# Recognizing a helical surface on ribonuclease VapC

An arginine, the first of an adjacent pair, projects from a helix in the middle of the binding site on Rubrobacter ribonuclease VapC. Around it lie leucines, acidic side chains and a loop carrying a proline. The binder is a helical miniprotein of 74 residues. All structures and outcomes here are computed rather than measured, and may be mistaken.

Target sequence: MSYPFRAAVLDTSVAVKWFVPEEGSERATSLRRAHLEGEIQLYVPDLLLMELANALRYTSLLSEERILDGLATFSALDISIVPFSIEALRASIALSLEQDLAVYDAYFLAVAQELGLPFITADRKMLSRFTSEDGAVALGSI

Starting binder: MTAKEELMLVDDFLYESKKLFEAAPIEEVDALLEELKEEIDETDFIDMNKRHMIDNVEDFHMLKLKAHAREAAQ

Structure prediction before any mutation:
């Protein structure tokens, strides 16, 4: 499968599917594989690491060791981690107020917009609020 | 077995599989992949879980190959 873009930002709704089998996991795995094969460069805000740890904490009854191992597996993928950006935070506040979203959720899209990259998400709330004109791409559409 | 118990077994299998790839000599990783796929196929786990297991062991294999190639280039 080929993608319409060479780079993208993703959020926790996509990354969690690599560790927990659920709807959309096959599409998320294809994206991970395309990254490993060099077809697409994936980016995540550093905030994702906290959100992924939290998702693993609540999605299964994993021990500390197993949660840390999941994060180490994620790190081995060599996905580009985008450090905190005050400019992205400012943009996320505006998006949050305009669309009635948590700042944390808006921050992922704001980082993608700052980088000029599409934002891939499986979060129905994000997809209901943002369009392809905003840069949002449903995981299920690719 | 319950769905929760099956997911715990899936997690245990993937954790051990990852360690097996990390420890395996590079000339053995193709055979290891096929062995793990056979083990998964023989389980009575639901199809979604079996597909998840297959996908991840294939990626562990790819990660091992990439790590080996990276070391050879140093």
């Amino acid at each position: 499968m080929s993608y319409p873009f060479r780079a993208a930002v993703l959020d926790t709704s996509v990354a969690v599917k690599w560790f927990v089998p659920e709807e959309g996991s096959e599409r998320a795995t294809s994206l991970r594989r395309a990254h490993l094969e060099g077809e697409i460069q994936l980016y995540v805000p550093d905030l994702l690491l906290m959100e992924l740890a939290n998702a693993l904490r609540y999605t299964s009854l994993l021990s500390e060791e197993r949660i840390l191992d999941g994060l180490a597996t994620f790190s081995a993928l060599d996905i580009s981690i985008v450090p905190f950006s005050i400019e992205a935070l400012r943009a996320s506040i505006a998006l949050s107020l305009e669309q009635d979203l948590a700042v944390y959720d808006a921050y992922f899209l704001a980082v993608a917009q700052e980088l000029g990259l599409p934002f891939i998400t499986a979060d129905r709330k994000m997809l209901s609020r943002f369009t392809s004109e905003d840069g949002a791409v449903a995981l299920g559409s690719i | 077995m319950t769905a929760k118990e099956e997911l715990m077994l899936v997690d245990d299998f993937l954790y051990e599989s990852k360690k097996l790839f990390e420890a395996a000599p590079i000339e053995e990783v193709d055979a290891l992949l096929e062995e793990l796929k056979e083990e998964i196929d023989e389980t009575d786990f639901i199809d979604m879980n079996k597909r998840h297991m297959i996908d991840n062991v294939e990626d562990f294999h790819m990660l091992k190959l990439k790590a080996h190639a990276r070391e050879a280039a140093q």

Binder helix 3 runs across the target's R32, R33 and L36, reaching from P21 at one end to D78 at the other. Binder helix 1 meets the target mainly around L62, R66 and D69. Each round makes one edit to the parent, the best design up to that point, and is judged against it.

## Round 1: H52F

Predicted affinity falls sharply with H52F in binder helix 3. The parent's histidine rests against target F19 and P21, whereas the variant cannot be placed reliably on the target. Phenylalanine looks suited to such nonpolar neighbours, so the smaller size or polar nitrogens of the histidine ring may matter.

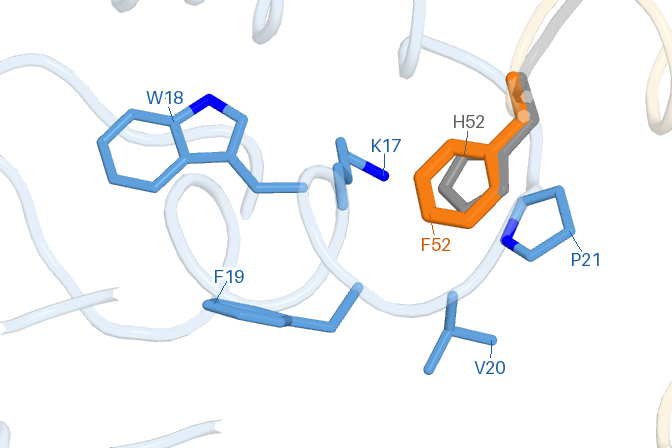
H52F overlaid on the parent's pose, with the old side chain in gray, the new one in orange and target K17, W18, F19, V20 and P21 in blue. Each close-up shows one of several predicted models, with close polar atoms joined by dashes; only those that persist from model to model count as bonds in the text.

## Round 2: E58L

E58L, also in helix 3, is predicted to be strongly deleterious. The glutamate forms a salt bridge with target R33, and no dependable binding mode emerges for the variant. Leucine both removes the charge and sets a hydrocarbon beside the arginine, and this round cannot separate the two effects.

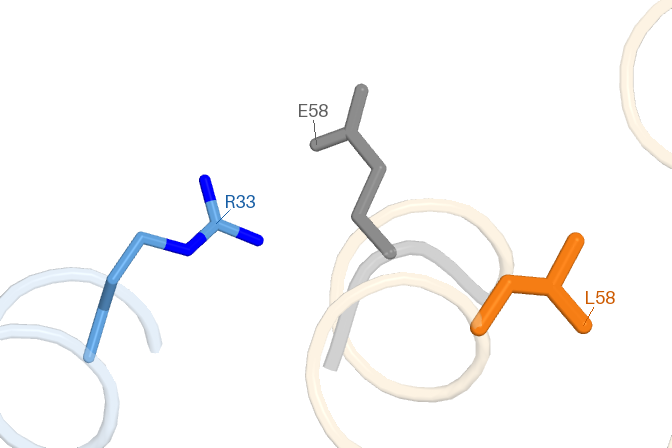
E58L overlaid on the parent's pose, beside target R33.

## Round 3: L63F

L63F gives a much poorer predicted binder. From helix 3, the leucine fits against target A76 and L77, a small nonpolar patch. The variant's placement is uncertain, but a broad, rigid ring plausibly fits this patch less well than a compact branched chain.

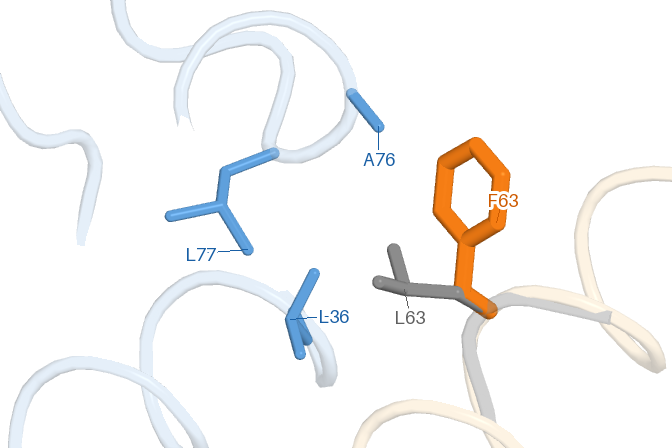
L63F overlaid on the parent's pose, with target L36, A76 and L77.

## Round 4: M62W

The modelled interface deteriorates severely with M62W. In the parent, this helix 3 methionine lies along target R33, L36 and E37, while the variant finds no convincing arrangement. A flexible chain can follow an uneven surface that the bulky indole perhaps cannot.

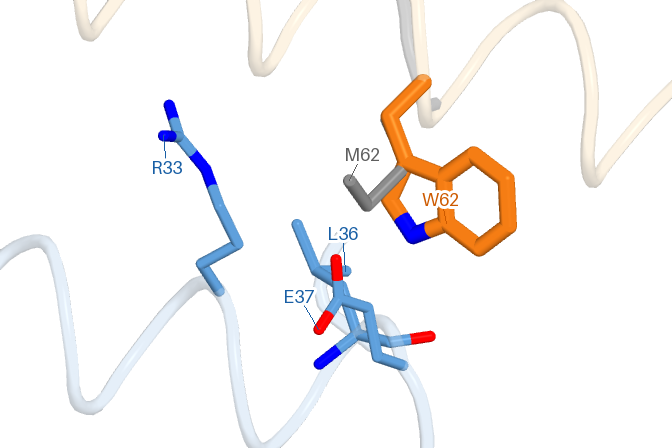
M62W overlaid on the parent's pose, with target R33, L36 and E37.

## Round 5: D55P

D55P is expected to reduce affinity greatly. The aspartate touches target T29 and makes a backbone hydrogen bond to R33. Proline lacks an amide hydrogen and tends to kink helices, so distortion of helix 3 is a likely reason that no clear complex is predicted.

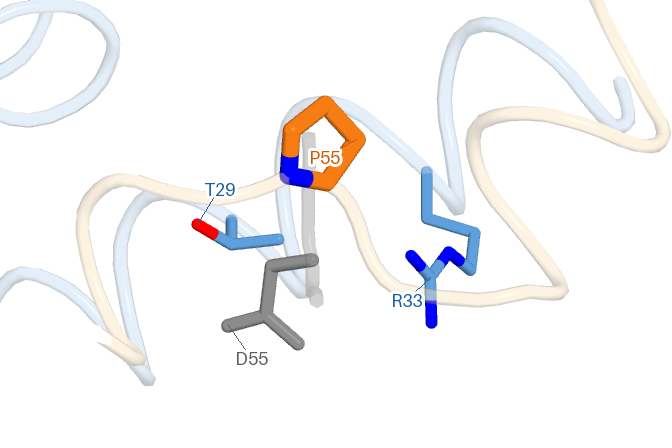
D55P overlaid on the parent's pose, with target T29 and R33.

## Round 6: E58F

With E58F, predicted affinity falls steeply. Phenylalanine cannot keep the salt bridge to target R33, and the binding geometry becomes uncertain. Aromatic rings can stack on arginine, but nothing suggests such compensation here.

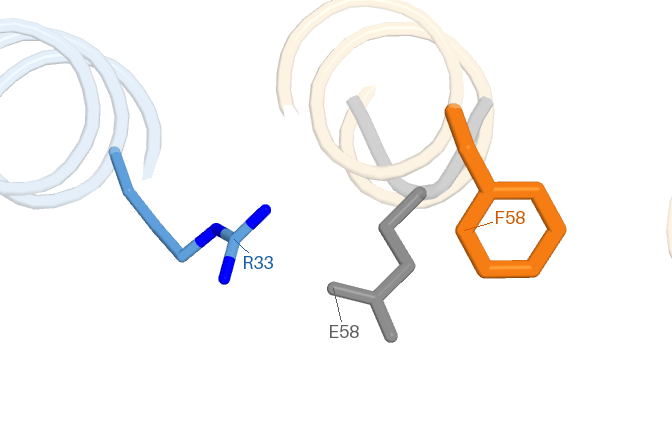
E58F overlaid on the parent's pose, beside target R33.

## Round 7: K66T

K66T, late in helix 3, is predicted to be highly deleterious. The lysine donates a hydrogen bond to the backbone of target L36. Threonine is probably too short to do so, and its branching suits helices poorly, though there is no trustworthy model of the variant complex to confirm either explanation.

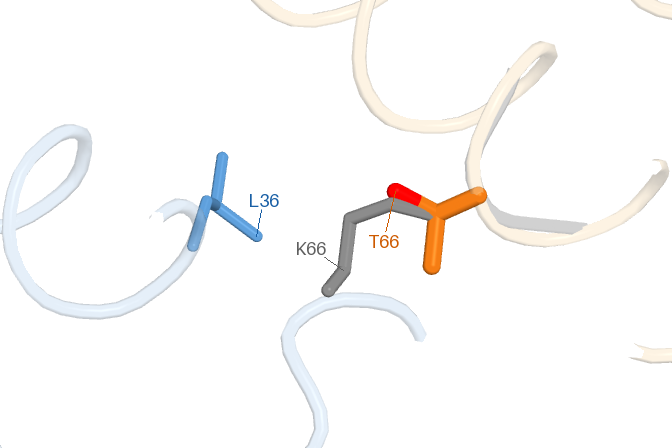
K66T overlaid on the parent's pose, near target L36.

## Round 8: D59Q

D59Q is predicted to be neutral. The aspartate, midway along helix 3, forms salt bridges with target R32 and R33 and touches L36. Glutamine instead hydrogen-bonds to R32 and lies against that arginine and target L77.

Its neighbours adjust. Binder D55 gains a hydrogen bond to target T29 and shifts its backbone bond from R33 to R32. Binder N56 trades its bond to target R32 for one to the W18 backbone, and binder M62 loses touch with target E37. Gains and losses may cancel, and the starting design remains the parent.

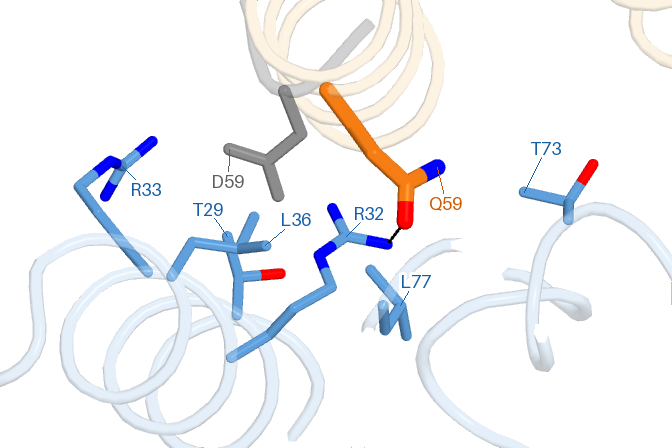
D59Q among target T29, R32, R33, L36, T73 and L77.

## Round 9: L63M

L63M yields a far poorer predicted binder. Methionine preserves the nonpolar character facing target A76 and L77, yet the variant has no well-defined position on the target. Together with L63F, this suggests that the patch selects for leucine's shape as well as its hydrophobicity.

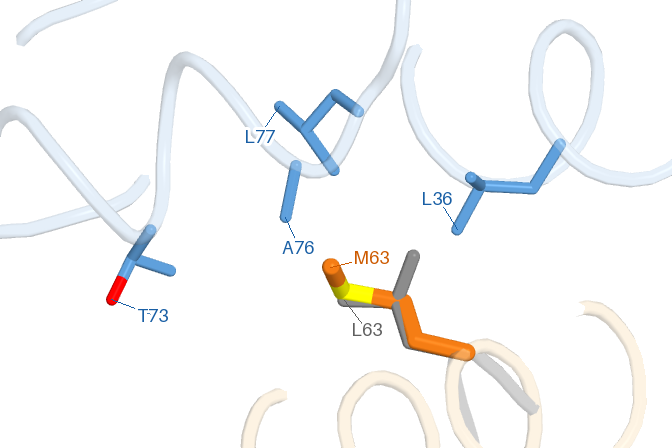
L63M overlaid on the parent's pose, with target L36, T73, A76 and L77.

## Round 10: K66S

A large fall in predicted affinity follows K66S. The variant cannot be positioned with confidence, and serine is unlikely to reach the target L36 backbone as lysine does. Because serine is unbranched, lost reach or lost charge explains both edits at this position better than branching does.

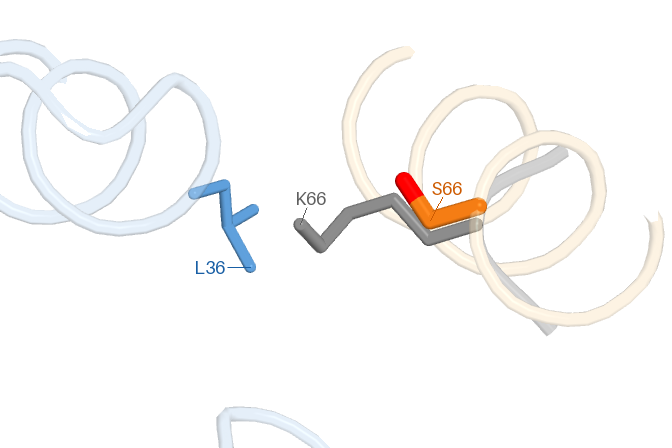
K66S overlaid on the parent's pose, near target L36.

## Round 11: D59A

D59A is expected to enhance affinity greatly, and the variant becomes the parent. Alanine gives up the salt bridges to target R32 and R33 and the contact with L36, and simply nestles against R32. As with glutamine, binder D55 gains a hydrogen bond to target T29 and moves its backbone bond from R33 to R32, while binder N56 reaches the target W18 backbone.

This time, however, N56 keeps its bond to target R32, and binder M62 stays against target E37. A small, helix-favouring side chain may let the helices settle together without the sacrifices that accompany glutamine. Salt bridges need not be a net benefit, since charged groups must shed water to form them.

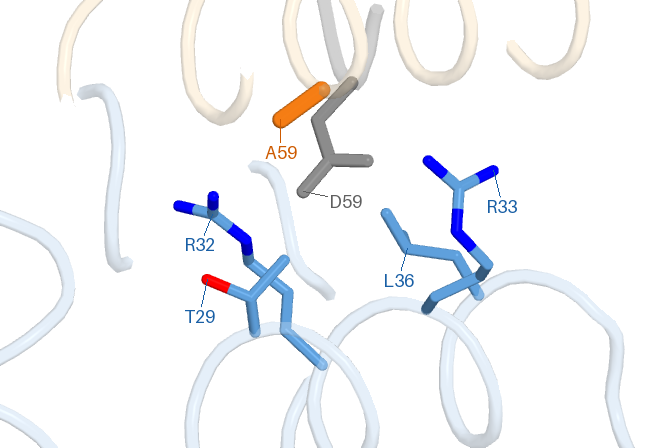
D59A with target T29, R32, R33 and L36.

## Round 12: D11F

The modelled interface improves with D11F in helix 1. The aspartate touches target L62 and pairs with R66; phenylalanine loses that salt bridge but lies against both L61 and L62. Covering these loop leucines probably repays the lost charge pair. The parent now carries D59A+D11F.

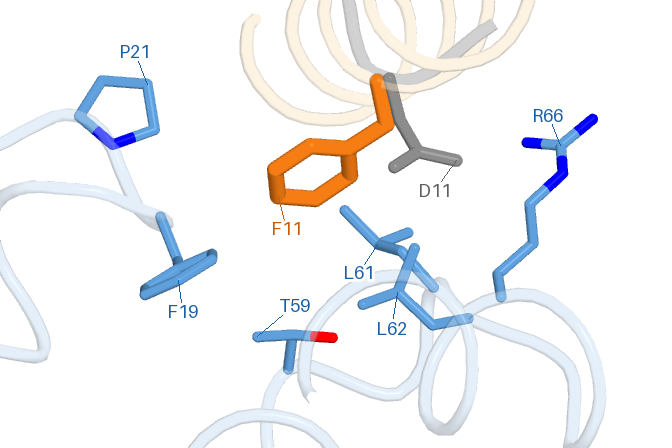
D11F with target F19, P21, T59, L61, L62 and R66.

## Round 13: M48R

Predicted affinity holds about steady with M48R, which is not kept. Near the start of helix 3, arginine contacts target P21 and E22 just as methionine does, with no new salt bridge to the glutamate. A long, flexible chain seems sufficient, charged or not.

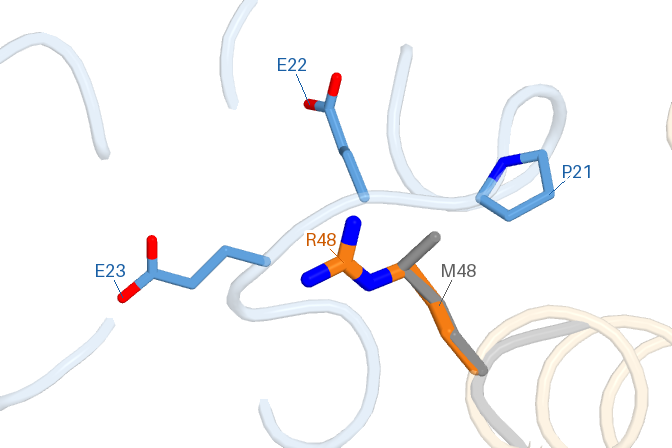
M48R beside target P21, E22 and E23.

## Round 14: R51H

R51H is predicted to be neutral, so the parent retains its arginine. That helix 3 residue leans on target E26 and forms a salt bridge with it, whereas histidine makes no persistent contact with the target. The charge pair apparently contributes little, perhaps because water competes for both partners.

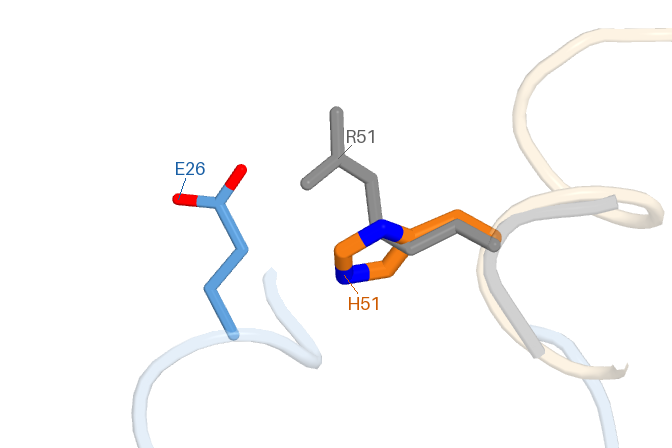
R51H near target E26.

## Round 15: E58S

E58S leaves predicted affinity essentially unchanged and is not carried forward. Serine loses the salt bridge to target R33 and finds no lasting replacement, so the bridge is dispensable in this parent. The earlier losses with leucine and phenylalanine may reflect nonpolar bulk at a polar position. Those edits were made before D59A+D11F, however, and the present parent may simply be more tolerant.

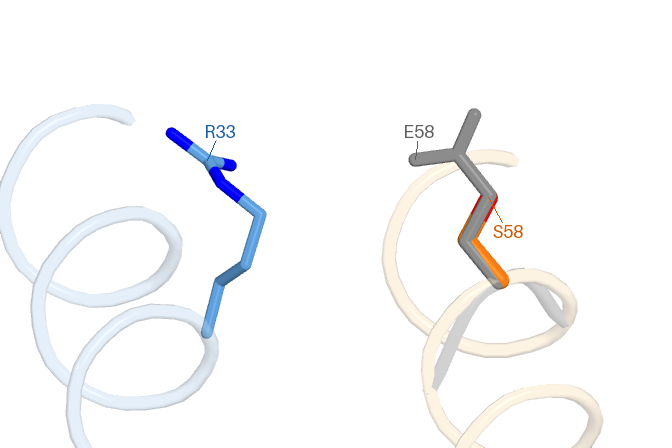
E58S near target R33.

## Round 16: K4E

K4E, early in helix 1, gives neither a better nor a poorer predicted binder. Glutamate keeps lysine's contact with target L61 and adds a hydrogen bond to S60, while the salt bridge between binder R51 and target E26 disappears. The extra bond brings no evident net gain, and the parent stands.

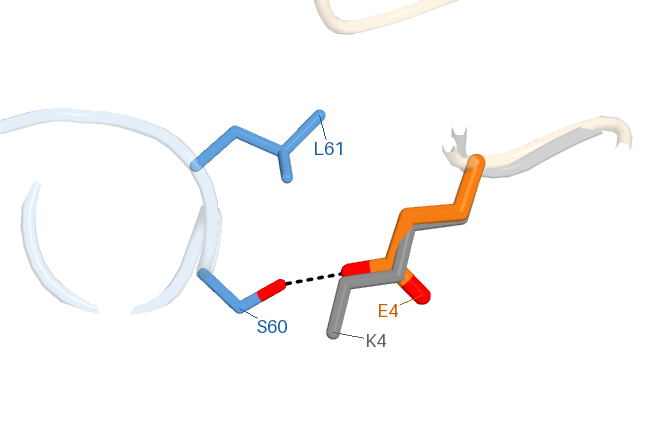
K4E with target S60 and L61.

## The resulting design: D11F+D59A

The best design overall is D11F+D59A, a far better predicted binder than the start, with a confidently modelled interface.

Final binder: MTAKEELMLVFDFLYESKKLFEAAPIEEVDALLEELKEEIDETDFIDMNKRHMIDNVEAFHMLKLKAHAREAAQ

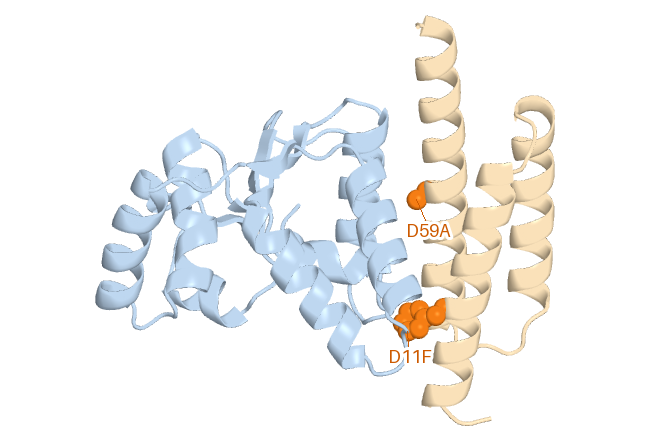
The whole final complex, with the target in pale blue, the binder in pale orange and the side chains changed by D11F+D59A as orange spheres.

## What this target wants from a binder

The predictions favour a closely fitted helix 3, with a small alanine at binder position 59 facing target R32 and the polar D55 and N56 supplying hydrogen bonds nearby. They also favour histidine at 52 against target F19 and P21, flexible methionine at 62 across R33, L36 and E37, leucine at 63 on A76 and L77, and a long lysine at 66 reaching the L36 backbone. These four preferences rest on a few substitutions, all made in the starting design.

On helix 1, the predictions favour phenylalanine at 11 over target L61 and L62, with binder K4, L7 and M8 also meeting L61. Binder D12, Y15, K18 and K19 engage the polar stretch from target E65 to T73, and binder R70 on helix 3 pairs with target D78, although none of these polar contacts is tested by an edit. Binder positions 4, 48 and 51 each accept the replacement tried, and 58 accepts serine in the improved design.

The predictions argue against proline at 55, larger aromatic rings at 52, 62 and 63, methionine at 63, short side chains at 66 and bulky nonpolar ones at 58. On this highly charged surface, they reward a side chain of suitable size and shape more consistently than a salt bridge.